Target, a lipocalin-like domain-containing protein from Polaribacter: MKNIFKLLFVTLLLVMACQSTSIKNEDVLGSWIDLSEAKLNFTLLENGVARSDNMETLLYQKWELKGDSLILTMKSIGNGASSIDKMAYKIEMPNSNKMILFTEYGSNEYLKKE

Starting antibody Fv, heavy and light variable domains: VH: EVQLVQSGPELKKPGASVKVSCKASGYTSTYIFLNWVRQAPGQGLEWMGWINPAVGKLTYADDFKGRFVFSLDTSVSTAYLQISSLKAEDTAVYYCERNDDYDNWGQGTLVTVSS VL: DIQVTQSPSSLSASVGDRVTITCITSTDVGNSLNWYQQKPGKVPKLLISGASKLQPGVPSRFSGSGSGTDFTLTISSLQPEDVATYYCLQGNDSKFTFGQGTKVEIK

A model of the two together, with the target as the first chain:
């Protein structure tokens, strides 16, 4: 009887540990520094608002977190051309200060400012 | 200054495939649109679509959905246009073009499809 | 998709003439319209971006005007080196469209 309770307790902790790895809205709020050479920095604000911090060629507008996907609405501005795109990126957060977004061409890493 | 250097001319039979490359040389770190443009002999320019590496998206003009596939290899700063199931009407010059700070056109790649 | 009607399809003019080329879009594209020049046997070259922004190294005799649906490229005094085909490109709403081109010749 004692060993069954210990096994159930360990199983419960493993299930709770898996649940604690879910990314939540409050985890992604704040300013993020793009570690790539592109340096496309952005801020995610309350109520699904996003903004660009250091460029005029890519304008972040809105964000939404759905499961393990970060959905971003962005306006791309070329010379006399533009596009608004709503993209779903797989998101990983190895720790509270690091975000990784996955694209068709690889991944982009971001560091939380502050 | 960025230069776009495309692969050489191709002579193909109907039903074959071709892969055109467009290599960016010089400084290339932040571009928004890399366009593919077709010009059939004696005809005007046709926009085929773009690659946007900043957001990780491909967009095709409606007439170029299907047999035309864009791809990007960032490790060698090279974009590709692949055309499958080639038809005689695919005979054209294919350009890559980037328009960020300055307008840059590749030199064009002639693809000839002839039986 | 946004349609672009460019006119005329060809024209012939004398050196020194004022030349105008028009593009009309099927919907309002704001100022997202570029003008390109392609000289015979050459790759295309951007002349005007965003309806009216003259590109570096382009002679001041070239100008662009318009917004919304009606756009004009003007050559104030045609020169022999301006023999080319001219194209507009609308760049609004992610899918772009070239006009069919205007071939300009010297009489």
């Amino acid at each position: 009887m004692k060993n069954i309770f210990k096994l159930l307790f360990v199983t419960l902790l493993l299930v709770m540990a898996c649940q604690s790895t879910s990314i939540k809205n409050e985890d992604v709020l704040g300013s993020w520094i793009d570690l790539s050479e592109a340096k496309l920095n952005f801020t995610l604000l309350e109520n699904g608002v996003a903004r660009s911090d250091n460029m005029e060629t890519l304008l972040y507008q809105k964000w939404e977190l759905k499961g393990d996907s970060l959905i971003l609405t962005m306006k791309s501005i070329g010379n006399g051309a533009s596009s608004i795109d709503k993209m779903a990126y797989k998101i990983e957060m190895p720790n509270s200060n690091k975000m990784i977004l996955f694209t068709e061409y690889g991944s982009n890493e971001y560091l939380k400012k502050e | 200054e960025v230069q776009l250097v495309q692969s050489g001319p191709e002579l193909k039979k109907p039903g074959a495939s071709v892969k055109v490359s467009c290599k960016a040389s010089g400084y290339t770190s932040t571009y928004i649109f890399l366009n593919w443009v077709r010009q059939a002999p004696g005809q005007g320019l046709e926009w085929m679509g773009w690659i946007n590496p900043a957001v990780g998206k491909l967009t095709y003009a409606d007439d170029f959905k299907g047999r035309f596939v864009f791809s990007l290899d960032t490790s060698v700063s090279t974009a590709y246009l692949q055309i499958s199931s080639l038809k005689a009407e695919d005979t054209a010059v294919y350009y890559c073009e980037r328009n960020d700070d300055y307008d840059n056109w590749g030199q064009g790649t002639l693809v000839t499809v002839s039986s | 998709d946004i349609q672009v009607t460019q006119s005329p399809s060809s024209l012939s003019a004398s050196v020194g003439d004022r030349v105008t080329i028009t593009c009309i879009t099927s919907t309002d594209v704001g100022n997202s319209l570029n003008w390109y020049q392609q000289k015979p046997g050459k790759v295309p070259k951007l002349l005007i971006s965003g309806a009216s922004k003259l590109q570096p190294g382009v002679p001041s005799r070239f100008s662009g005007s318009g917004s919304g649906t009606d756009f004009t490229l003007t050559i104030s005094s045609l020169q022999p080196e301006d023999v080319a085909t001219y194209y507009c490109l609308q760049g609004n709403d992610s899918k772009f469209t070239f006009g069919q081109g205007t071939k300009v010749e010297i009489k």

The site on the target centres on the stretch from Met74 to Tyr89, where two strands are joined by a loop containing Asn79 and Gly80. Thr57 and Leu58, along with the loops bearing Ala38 and Tyr105, complete the surface. Antibody residues are labelled heavy-chain or light-chain and numbered sequentially along each chain, rather than by an antibody convention.

All structures, and all verdicts on whether a change strengthens, weakens or maintains binding, come from computation rather than experiment. Each trial modifies the incumbent, the best design so far, and is compared with it.

Trial 1. What does heavy-chain I32K + F33L do in CDR-H1?

Result: The pair is predicted to be very harmful. In the incumbent, heavy-chain Ile32 rests against target Thr57 and Ser76, while Phe33 spreads over target Ser76, Gly78 and Ala81 through Ser83. The variant has no reliable binding pose. Placing a charge beside this patch and removing the broad ring could each be costly, but their effects cannot be separated.

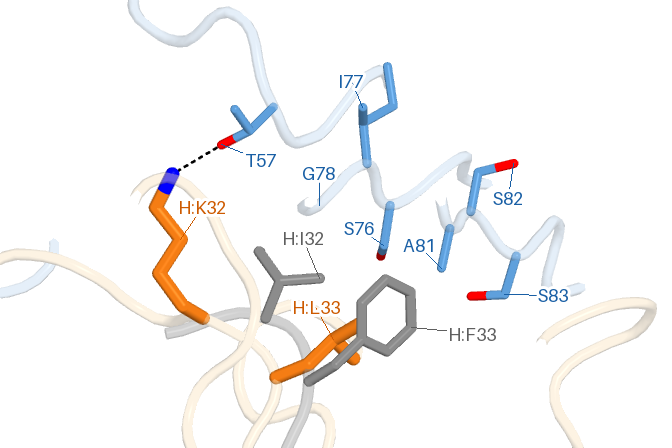
Heavy-chain I32K + F33L near target Thr57, Ser76 and Ala81, with old side chains gray, new ones orange and target residues blue, as in every close-up. Here and below, any dashes link polar atoms that lie close in one sampled model; the text follows the consensus of the predictions, so the two can differ.

Trial 2. How does light-chain G50P, in CDR-L2, compare with the starting design?

Result: It ranks worse. Proline, like glycine, only grazes target Gly80, but the surrounding hydrogen bonds shift. Light-chain Ser49 gains one to the Gly80 backbone, while light-chain Gln55 loses its bond to target Asn79 and heavy-chain Asn99 loses part of its bonding to that residue. Proline's restricted backbone may distort the pocket that receives the target loop.

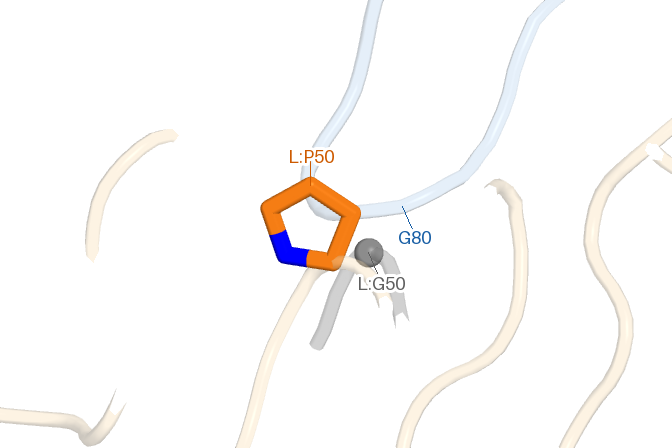
Light-chain G50P beside target Gly80.

Trial 3. What follows from heavy-chain N52D in CDR-H2?

Result: The change is predicted to destabilize the complex severely. Heavy-chain Asn52 hydrogen-bonds to target Ser76, and with aspartate no dependable pose emerges. The two side chains are nearly the same shape, but aspartate carries a negative charge and cannot donate a hydrogen bond. The position probably needs a donor, a neutral group, or both.

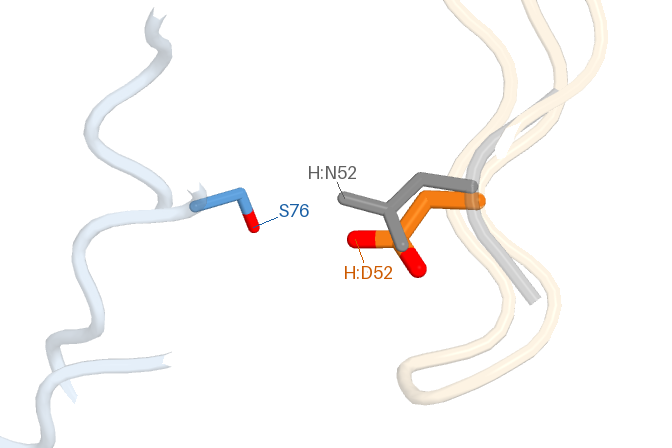
Heavy-chain N52D near target Ser76, with the variant overlaid on the earlier design's pose.

Trial 4. How does heavy-chain I51V + light-chain S94L fare?

Result: It ranks far worse, and its placement on the target becomes uncertain. Heavy-chain Ile51 has only a glancing contact with target Tyr105. Light-chain Ser94, in CDR-L3, makes a backbone hydrogen bond with target Ser82 and lies against Ser83. A bulky leucine might crowd that close approach, though the shortened heavy-chain residue could also be responsible.

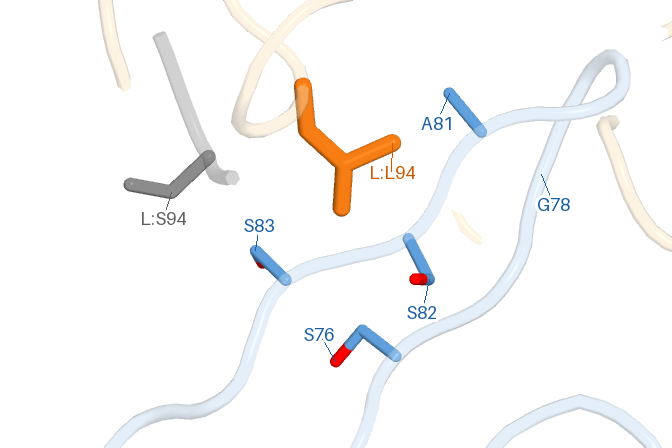
Light-chain S94L with target Ser76, Gly78 and Ala81 through Ser83.

Trial 5. What is the effect of heavy-chain N99Y in CDR-H3?

Result: The prediction is strongly harmful. Heavy-chain Asn99 sits against target Asn79 and hydrogen-bonds to both its backbone and its side chain. The tyrosine variant cannot be placed with confidence. A large ring is unlikely to reproduce the geometry of a small amide and may leave too little room for the target loop.

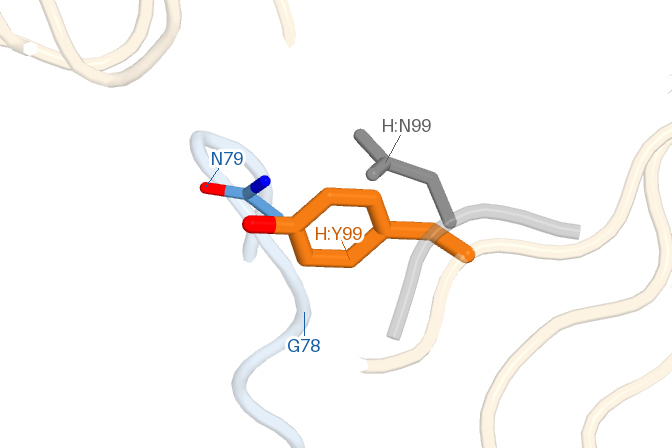
Heavy-chain N99Y near target Gly78 and Asn79, with the variant superimposed on the earlier design's pose.

Trial 6. What happens with heavy-chain L58A in CDR-H2?

Result: The design ranks far worse and lacks a trustworthy pose. Heavy-chain Leu58 only brushes target Glu104 and Tyr105, so its contacts do not explain a loss this large. It may help support the shape of CDR-H2.

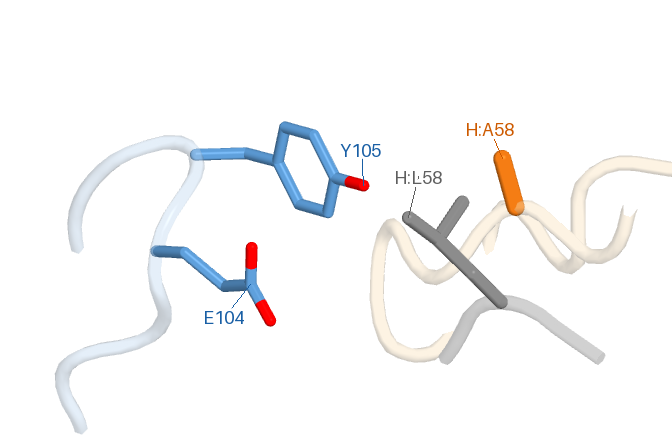
Heavy-chain L58A beside target Glu104 and Tyr105.

Trial 7. What comes of heavy-chain Y102E + light-chain S32Y?

Result: The pair is predicted to be helpful, and this design becomes the incumbent with both changes. In CDR-L1, light-chain Ser32 scarcely reaches target Gly80 and Ser82, whereas tyrosine lies across Gly80, Ala81 and Ser82. Such small residues leave the backbone exposed, offering a good surface for a flat ring. Heavy-chain position 102 has no persistent target contact before or after. The new tyrosine is the more visible explanation, but neither change is tested alone.

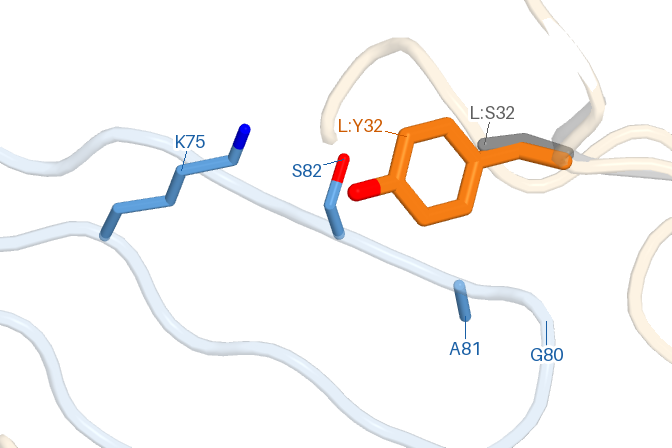
Light-chain S32Y with target Lys75, Gly80, Ala81 and Ser82.

Trial 8. How does the new incumbent respond to light-chain N34R in CDR-L1?

Result: The complex is predicted to be greatly destabilized. Arginine keeps the hydrogen bond that light-chain Asn34 makes to the backbone of target Asn79, and it also presses against Gly80. However, heavy-chain Asn99 loses its backbone-to-backbone bond with Asn79 and its bond to the Asn79 side chain. The long, charged arginine seems to keep its own contact at a neighbour's expense.

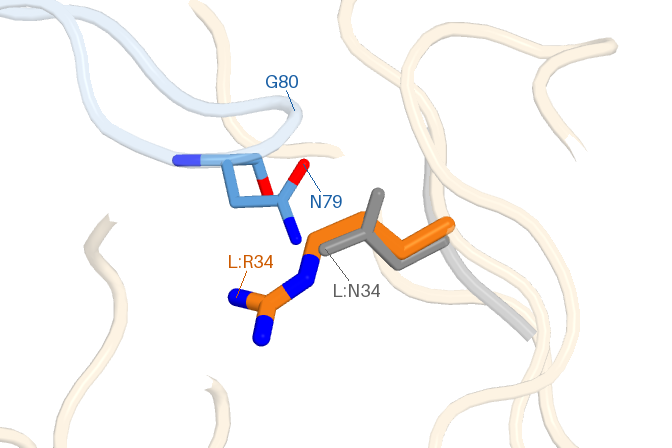
Light-chain N34R beside target Asn79 and Gly80.

Trial 9. Where does heavy-chain D100Y + D101S, in CDR-H3, rank?

Result: It ranks worse than the incumbent. Heavy-chain Tyr100 preserves the aspartate's backbone hydrogen bond with target Asn79 and adds contact with target Thr57. Position 101 is only marginally in touch with Asn79 as either residue. These contacts do not account for the decline; removing both acidic side chains might alter the loop's conformation or electrostatics.

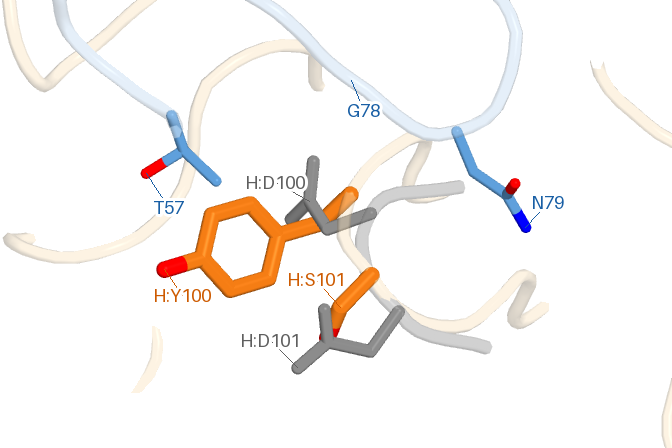
Heavy-chain D100Y + D101S near target Thr57, Gly78 and Asn79.

Trial 10. What does light-chain Y32W do?

Result: It is predicted to be harmless, with no clear gain, so tyrosine stays. Tryptophan covers target Gly80, Ala81 and Ser82 as tyrosine does and extends to Ile77. Either aromatic appears to suit this surface, and the extra reach brings no evident advantage.

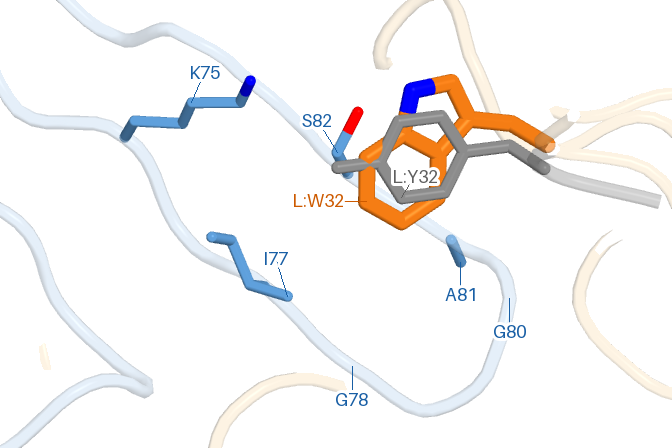
Light-chain Y32W with target Lys75, Ile77, Gly78 and Gly80 through Ser82.

Trial 11. What is the outcome of heavy-chain V55I in CDR-H2?

Result: The change is predicted to stabilize the complex and is carried into the new incumbent. In the previous one, heavy-chain Val55 touches target Met74 and hydrogen-bonds through its backbone to Tyr89. Isoleucine retains both interactions and also reaches target Leu58 and Asp85. Its extra carbon probably fills this largely hydrophobic patch more completely while preserving valine's branched shape.

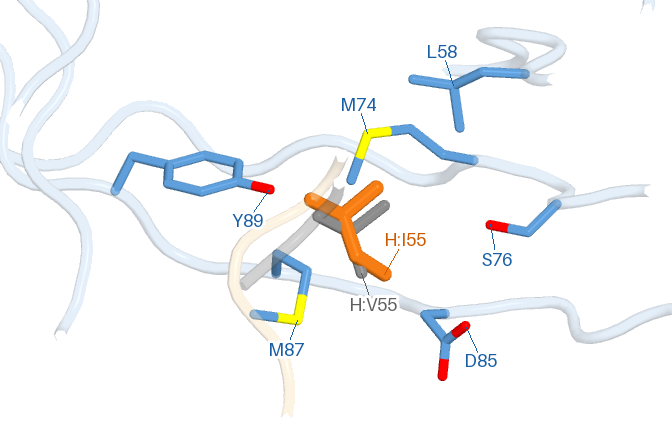
Heavy-chain V55I among target Leu58, Met74, Ser76, Asp85, Met87 and Tyr89.

Trial 12. How does heavy-chain F33S + light-chain F96L compare?

Result: It ranks far worse. In the incumbent, heavy-chain Phe33 spans target Ser76 through Gly78 and Ala81 through Ser83, and light-chain Phe96 meets Ala81. Neither replacement holds a lasting target contact. Heavy-chain Thr30 also leaves target Ala38, and heavy-chain Ile32 leaves Thr57 and Ser76. New contacts from heavy-chain Trp50 to target Ser83 and heavy-chain Ile55 to Met87 do not compensate. Together, the two rings appear to seat the target's paired strands and loop.

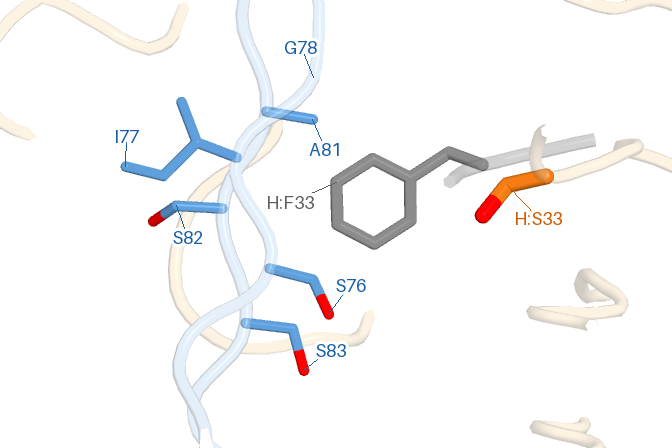
Heavy-chain F33S facing target Ser76 through Gly78 and Ala81 through Ser83.

Trial 13. What does heavy-chain I51L + K57D do in CDR-H2?

Result: The combination is predicted to be harmful. Heavy-chain Lys57 forms a salt bridge with target Asp85 and leans against Met87. Aspartate keeps the Met87 contact but puts a negative charge near Asp85. Position 51 still just skims target Tyr105, while heavy-chain Leu58 loses its contact with that ring. Turning attraction into repulsion is the likeliest cause, although I51L may contribute.

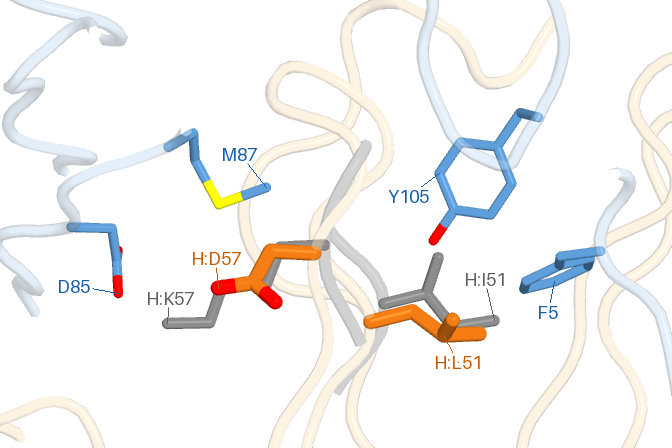
Heavy-chain I51L + K57D with target Asp85, Met87 and Tyr105.

Trial 14. What follows from heavy-chain F33M + I55A?

Result: A large destabilization is predicted. Heavy-chain Met33 covers most of the phenylalanine's footprint but misses target Ser83, which heavy-chain Trp50 now touches. Heavy-chain Ala55 keeps the backbone bond to target Tyr89 but gives up Leu58, Met74 and Asp85. Emptying that patch fits the earlier preference for isoleucine over valine, though swapping a rigid ring for flexible methionine could also matter.

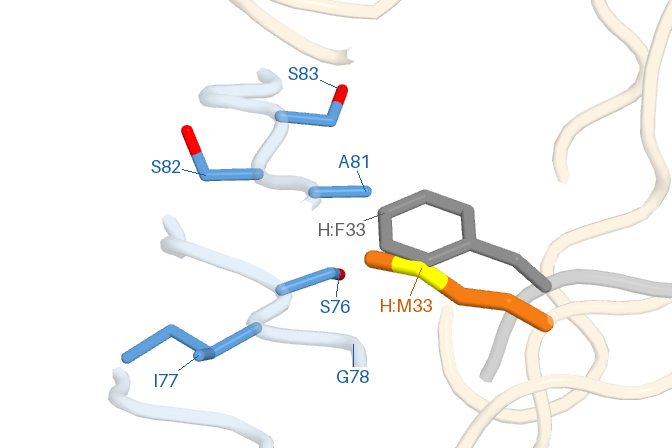
Heavy-chain F33M against target Ser76 through Gly78 and Ala81 through Ser83.

Trial 15. How does light-chain L33Y + D93H fare?

Result: It ranks about level with the incumbent and is not adopted. Light-chain position 33 stays at the fringe of target Gly80. In CDR-L3, light-chain Asp93 has a backbone hydrogen bond with target Ser82, which dwindles to a faint contact with histidine. That bond appears dispensable, at least in this combination.

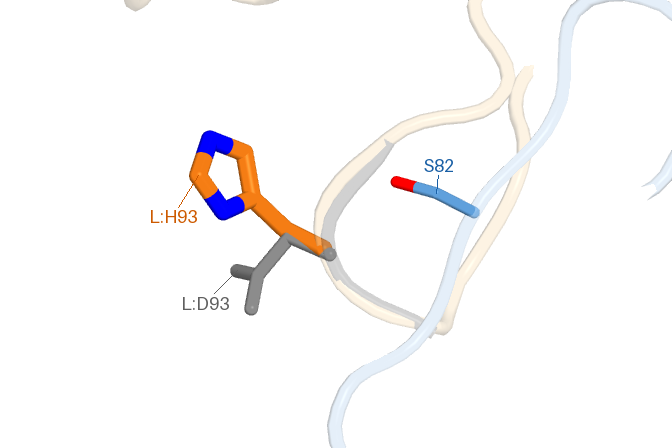
Light-chain D93H beside target Ser82.

Trial 16. What is the effect of light-chain G50E?

Result: The prediction is harmless, and the incumbent stands. Glutamate lightly touches target Asn79 as well as Gly80, while light-chain Ser49 loses its close fit against Asn79. Since this position accepts a long, charged side chain, proline's earlier penalty more likely reflects backbone constraint than size.

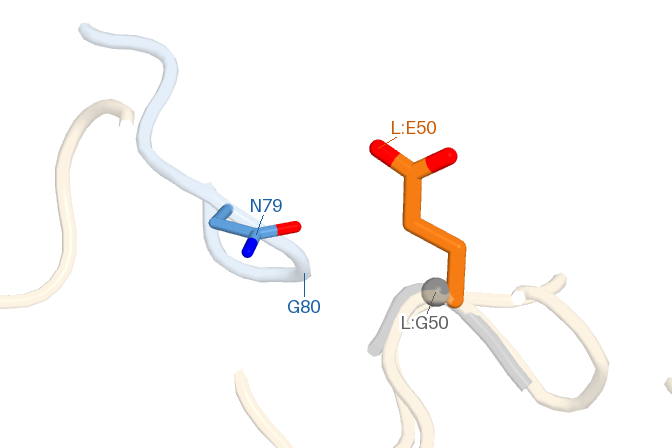
Light-chain G50E near target Asn79 and Gly80.

Trial 17. Where does heavy-chain G56I + D100Y rank?

Result: It ranks about the same, so neither change is kept. Heavy-chain Gly56 hardly meets target Met87 and Tyr105. Isoleucine lies along target Thr103 and Tyr105 through Asn108, with a backbone hydrogen bond to Thr103. Heavy-chain Tyr100 reaches target Thr57 and bonds to the Asn79 backbone, which the incumbent's aspartate only approaches. Meanwhile, heavy-chain Asn99 loses its bond to the Asn79 side chain. Gains and losses may cancel, leaving a broader interface with no better prediction.

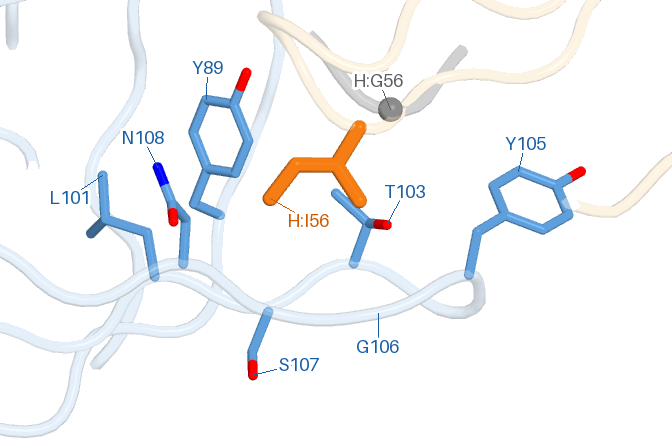
Heavy-chain G56I with target Tyr89, Leu101, Thr103 and Tyr105 through Asn108.

Trial 18. What happens with heavy-chain G56A + D100M?

Result: This pair is predicted to be very harmful. Heavy-chain Ala56 contacts target Thr103 and Tyr105, Met100 only grazes target Asn79, and heavy-chain Asn99 again loses its bond to the Asn79 side chain. The previous trial loses that bond without a net penalty, so it is not a sufficient explanation. Alanine and methionine may simply offer less compensation than isoleucine and tyrosine.

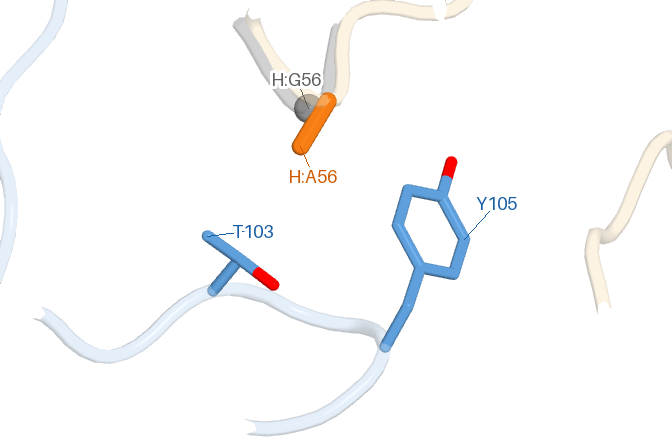
Heavy-chain G56A beside target Thr103 and Tyr105.

The best design overall comes from trial 11. It carries heavy-chain V55I + Y102E and light-chain S32Y, ranks far better than the start, and has a confidently predicted interface.

Final sequence: VH: EVQLVQSGPELKKPGASVKVSCKASGYTSTYIFLNWVRQAPGQGLEWMGWINPAIGKLTYADDFKGRFVFSLDTSVSTAYLQISSLKAEDTAVYYCERNDDEDNWGQGTLVTVSS VL: DIQVTQSPSSLSASVGDRVTITCITSTDVGNYLNWYQQKPGKVPKLLISGASKLQPGVPSRFSGSGSGTDFTLTISSLQPEDVATYYCLQGNDSKFTFGQGTKVEIK

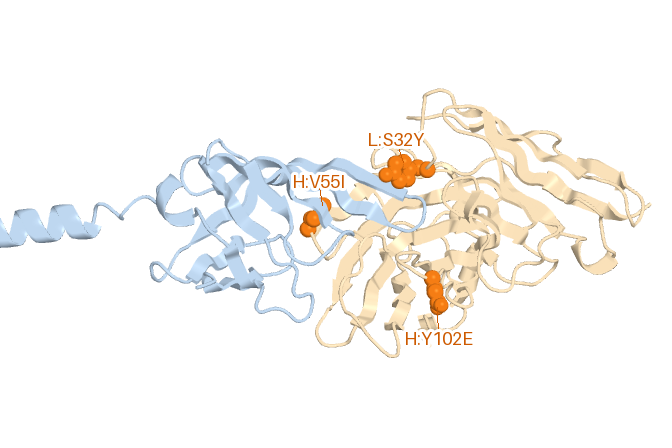
The whole final complex, with the target pale blue, the binder pale orange and the side chains that differ from the start as orange spheres.

The predictions favor a binder that encloses target Asn79 with compact polar side chains: heavy-chain Asn99 and light-chain Asn34, Ser49 and Gln55. They favor flat aromatics over the small residues on either side of it, with phenylalanine at heavy-chain 33 and light-chain 96 and tyrosine or tryptophan at light-chain 32, although the phenylalanines are only tested in paired changes. In heavy-chain CDR-H2, they favor the neutral amide of Asn52 at target Ser76, isoleucine at 55 against target Leu58 and Met74, a positive residue at 57 opposite target Asp85, and leucine retained at 58.

The changes to avoid, on these predictions, are bulky replacements at heavy-chain 99 or light-chain 34, proline at light-chain 50, acidic residues at heavy-chain 52 or 57, and smaller side chains in place of the central rings or heavy-chain Ile55 and Leu58. Added contact is most promising where it fills a gap and leaves the hydrogen bonds around target Asn79 intact.